# A minibinder at a helical surface of SETD9

A phenylalanine projects from a helix of human SET domain-containing protein 9 (SETD9), and side chains from both a helix and a sheet of an 85-residue minibinder gather around its ring. All structures here are computed, and each effect comes from comparing predicted interfaces, with nothing measured.

Target sequence: MPGRLLRGLWQRWRRYKYRFVPWIALNLSHNPRTLRYVPEESKDKVISDEDVLGTLLKVFQALFLNDFNKQSEILSMLPESVKSKYQDLLAVEHQGVKLLENRHQQQSTFKPEEILYKTLGFSVAQATSSLISAGKGVFVTKGLVPKGAVVSMYPGTVYQKYEPIFFQSIGNPFIFRCLDGVLIDGNDKGISKVVYRSCNGRDRLGPLKMSDSTWLTSEIHNPLAVGQYVNNCSNDRAANVCYQEFDVPAVFPIELKQYLPNIAYSYDKQSPLRCVVLVALRDINQGEELFSNYYTIVS

Starting binder sequence: KVRITIEGSGDDFKAMSKIKQIIDRAIQIAASLGGEIGIEMRYSGKTFTLKITVEGLSEEDAERFAEQIRKIAEQLGVKVEVTIE

The phenylalanine is target F167. In the starting design it meets binder M16, I19 and I23 from the first helix, M41 from the second strand and F48 from the third. Target I170, I191 and V194 extend this nonpolar surface, as do P164 and F166. Each mutant is compared with the parent sequence, meaning the best design up to that point.

## The binder helix opposite target I170

The replacement K20H decreases predicted affinity. In the parent sequence, this lysine of the first helix lies against target I170 and I191. With histidine, which is shorter and mostly uncharged, the binder has no reliable placement, so its new contacts cannot be assigned.

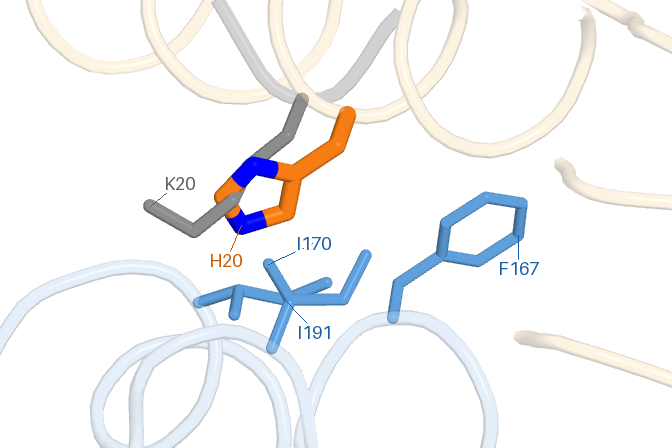
Binder K20H, with the old side chain in gray, the new one in orange and target F167, I170 and I191 in blue. These views use one predicted model apiece and draw its polar contacts as dashes; some don't hold up in repeat predictions, and the text doesn't count them.

For K20Q, the predicted effect is also negative. Glutamine is flexible and can donate hydrogen bonds, but it lacks the charge and some of the length of the lysine that reaches target I170 and I191. The binding geometry is again uncertain.

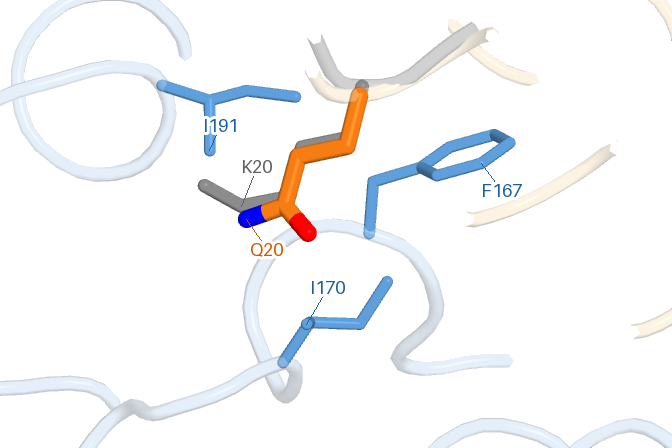
Binder K20Q beside target F167, I170 and I191.

The K20F mutant has lower predicted affinity as well. An aromatic ring might seem a natural partner for the target isoleucines that lysine touches, yet no dependable arrangement of the complex emerges. Hydrophobicity alone appears insufficient here.

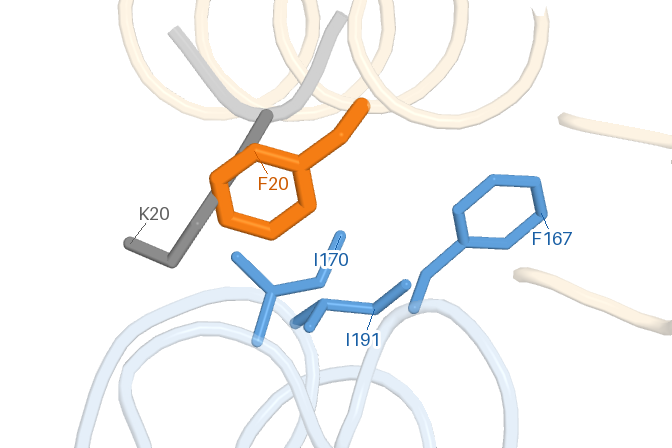
Binder K20F with target F167, I170 and I191.

With K20R, predicted affinity increases, and the replacement enters the parent sequence. Where lysine rests against target I170 and I191, arginine lies against target F167 and forms hydrogen bonds to the backbone of F167 and I170. Its guanidinium group suits exposed carbonyl oxygens, while its aliphatic stem tolerates nonpolar neighbors. The series suggests that this position needs a long, positively charged side chain, with arginine better shaped than lysine to engage the backbone.

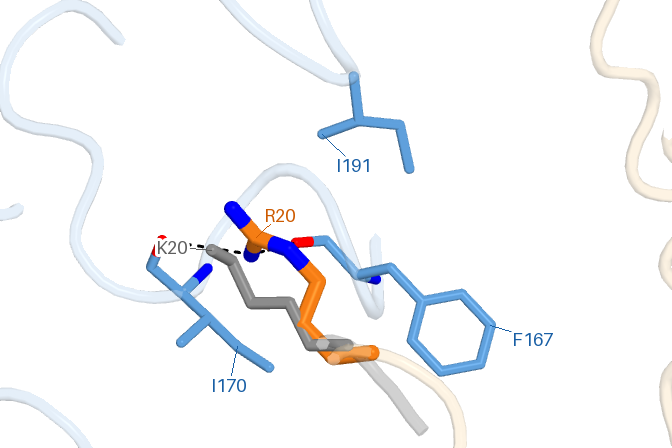
Binder K20R near target F167, I170 and I191.

## The flanks of the interface

A31L, further along the first helix, has a negative predicted effect. Neither alanine nor leucine keeps a consistent contact with the target, so the contacts offer no explanation.

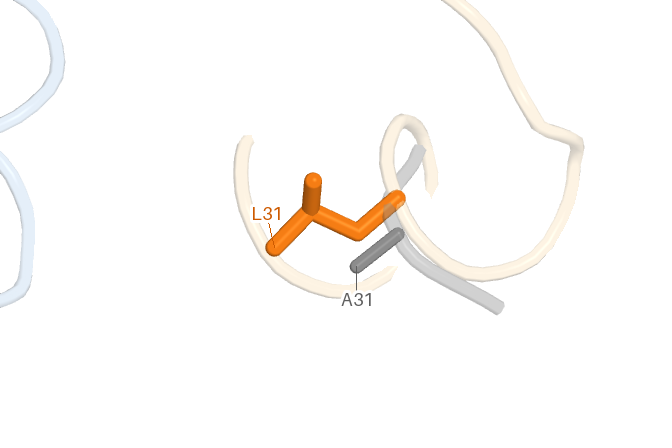
Binder A31L, with no target residue close enough to be drawn.

The replacement I27F decreases predicted affinity sharply. The parent's isoleucine, on the first helix, fits against target I191 and V194, whereas the mutant cannot be placed on the target with any certainty. Both side chains are nonpolar, so the likely difficulty is shape: a large, rigid ring may not fit where the compact isoleucine does.

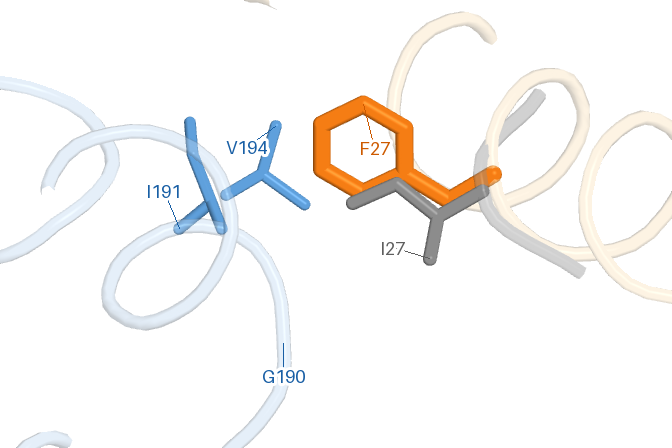
Binder I27F with target G190, I191 and V194.

A31Q leaves predicted affinity essentially unchanged, and the parent sequence keeps alanine. Like alanine, glutamine makes no lasting contact with the target. Elsewhere, binder Y43 gains hydrogen bonds to the backbone of target R14 and R15 and leans on R15, while binder R20, I39 and F48 lose their packing against target F167, V195 and F166, respectively. These gains and losses may offset each other.

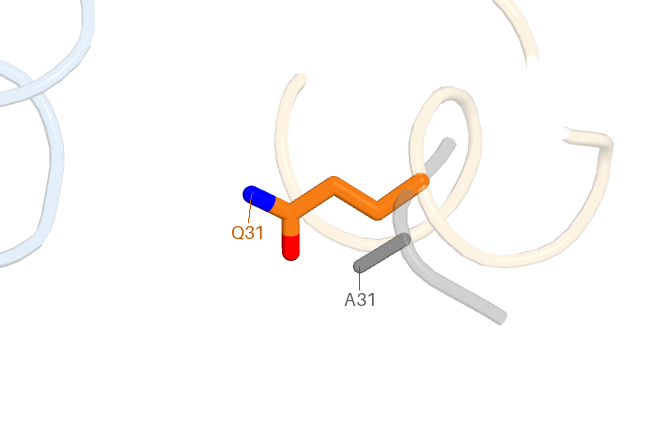
Binder A31Q, with no target residue within drawing range.

For Y43I, on the second strand, the predicted effect is strongly negative. Tyrosine lies against target P164 and F166, and with isoleucine the complex has no well-defined geometry. Aromatic rings pair well with both proline and phenylalanine, and a shorter, branched side chain probably cannot supply the same reach or flat face.

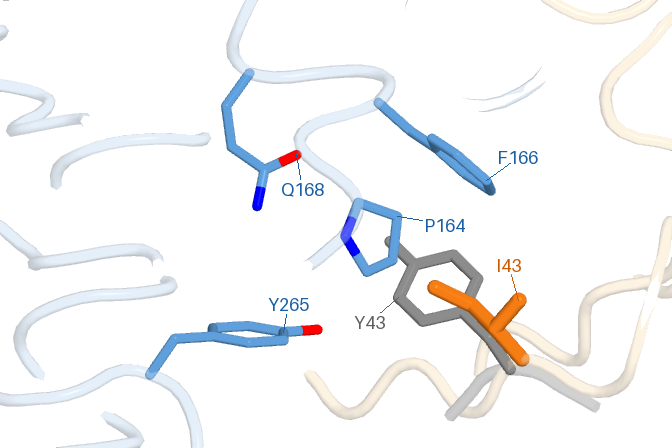
Binder Y43I with target P164, F166, Q168 and Y265.

The A31E mutant shows an increase in predicted affinity and becomes the parent sequence. Glutamate has no persistent target partner, just as alanine has none, so direct contacts do not account for the gain. Since the similarly sized glutamine changes little and leucine is unfavorable, the negative charge may matter, perhaps through longer-range electrostatics or an effect on the binder's own helix.

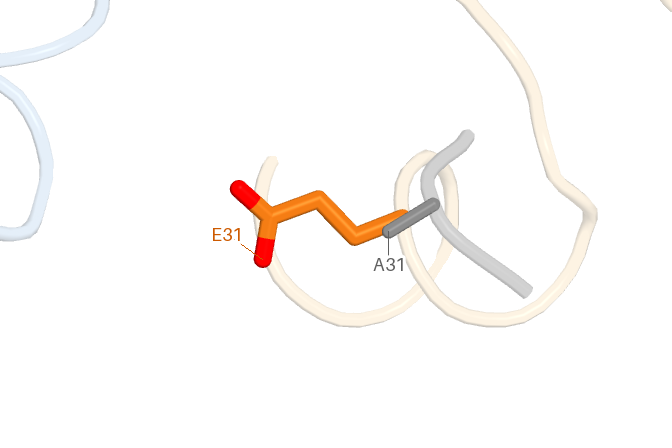
Binder A31E, with no target residue near enough to appear.

## The second strand and the helix beside it

M41L probably decreases predicted affinity, and it is not carried forward. The parent's methionine touches target F167, and a backbone hydrogen bond links it to target Y265. Leucine keeps both interactions and adds contact with target F166. The binder also shifts, and its D11 gains a salt bridge with target R14, along with a hydrogen bond and packing against target Y18. These additions do not explain the probable loss, and they show that a richer set of contacts need not mean a better predicted interface.

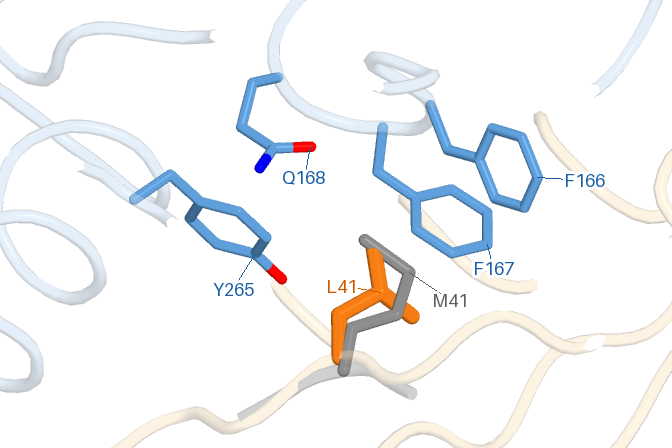
Binder M41L, with the old binder laid onto the new pose, beside target F166, F167, Q168 and Y265.

The replacement I19W, in the first helix, has a negative predicted effect. Tryptophan meets target F167 as isoleucine does, and binder L50 now reaches that ring too. However, binder I27 loses contact with target G190, and binder F48 with target F166. The bulky indole may disturb the fit of the side chains already clustered here.

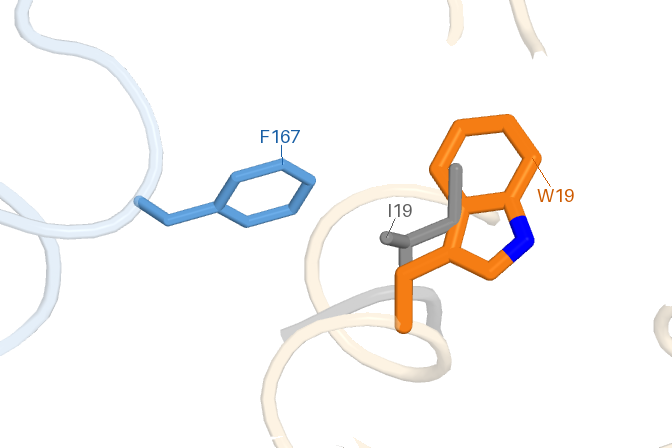
Binder I19W next to target F167.

With I39N, predicted affinity decreases steeply. In the parent sequence, this strand isoleucine sits against target I191 and V194 and has a backbone hydrogen bond to target S198. Asparagine retains only the V194 contact, and the binder moves. Binder F13 picks up target L26 and H30, and binder M16 picks up target I170. Meanwhile binder R20 and Y43 lose their packing against target F167 and F166, respectively, and binder M41 loses its backbone hydrogen bond to target Y265. A polar amide is costly to bury against aliphatic groups, which plausibly unseats the strand.

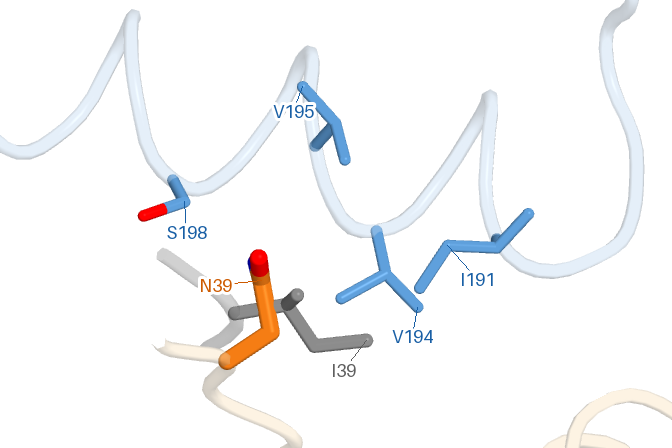
Binder I39N with target I191, V194, V195 and S198.

M41I increases predicted affinity and joins the parent sequence. Isoleucine has the same partners as methionine, touching target F167 and keeping the backbone hydrogen bond to target Y265, so the contacts alone do not distinguish them. Beta-branched residues favor strand conformations, and isoleucine is less flexible than methionine. It may therefore steady the strand in a way that leucine, which branches one carbon further out, does not.

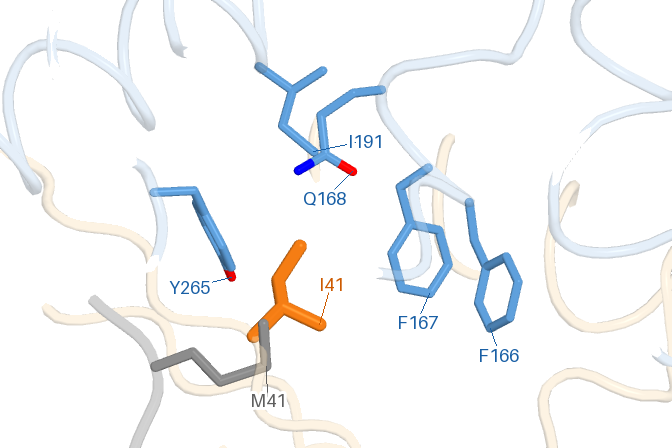
Binder M41I among target F166, F167, Q168, I191 and Y265.

For the double mutant S17L and G38Y, the predicted effect is positive, and both replacements are kept. On the first helix, serine has no regular target contact, whereas leucine reaches target I170. On the second strand, glycine only grazes target V194 and S198, whereas tyrosine settles against S198. Binder Y43 loses its contact with target F166. Each larger side chain plausibly covers more of the target, but neither is tested alone, so the gain belongs to the pair.

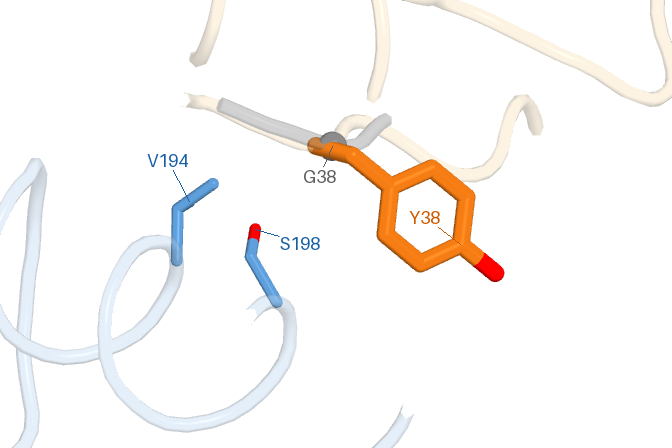
Binder G38Y with target V194 and S198.

## The whole interface

The best design overall carries S17L, K20R, A31E, G38Y and M41I. Its predicted affinity is far higher than that of the starting design, and its interface is modelled with confidence.

Final binder sequence: KVRITIEGSGDDFKAMLKIRQIIDRAIQIAESLGGEIYIEIRYSGKTFTLKITVEGLSEEDAERFAEQIRKIAEQLGVKVEVTIE

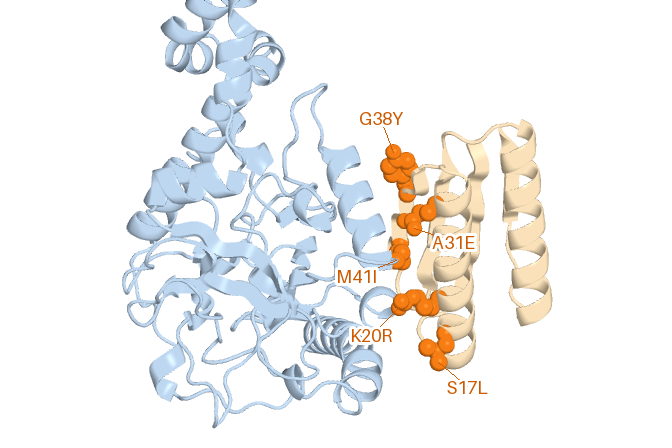
The final complex, with the target in pale blue, the binder in pale orange and side chains that differ from the start as orange spheres.

The predictions favor a closely fitted nonpolar enclosure for target F167, made from binder M16, I19, I23, I41 and F48, with isoleucine the preferred residue of those tried at position 41. Beside it, they favor arginine at binder position 20, donating hydrogen bonds to the backbone of target F167 and I170. The target helix bearing I191, V194 and V195 is matched by aliphatic side chains at binder positions 23, 27, 37 and 39, while backbone hydrogen bonds tie binder I39 and I41 to target S198 and Y265.

At the margins, the predictions favor tyrosine at binder position 43 against target P164, the combination of binder L17 and Y38, and glutamate at binder position 31, although it has no direct partner. In the final model, binder F13 also meets target F166 and binder D11 engages target R14 and Y18, but no mutant tests these positions. The binder changes that the predictions disfavor are shorter or uncharged residues at position 20, bulky aromatics at 19 and 27, a polar amide at 39, isoleucine in place of the ring at 43, and leucine at 31 and probably at 41.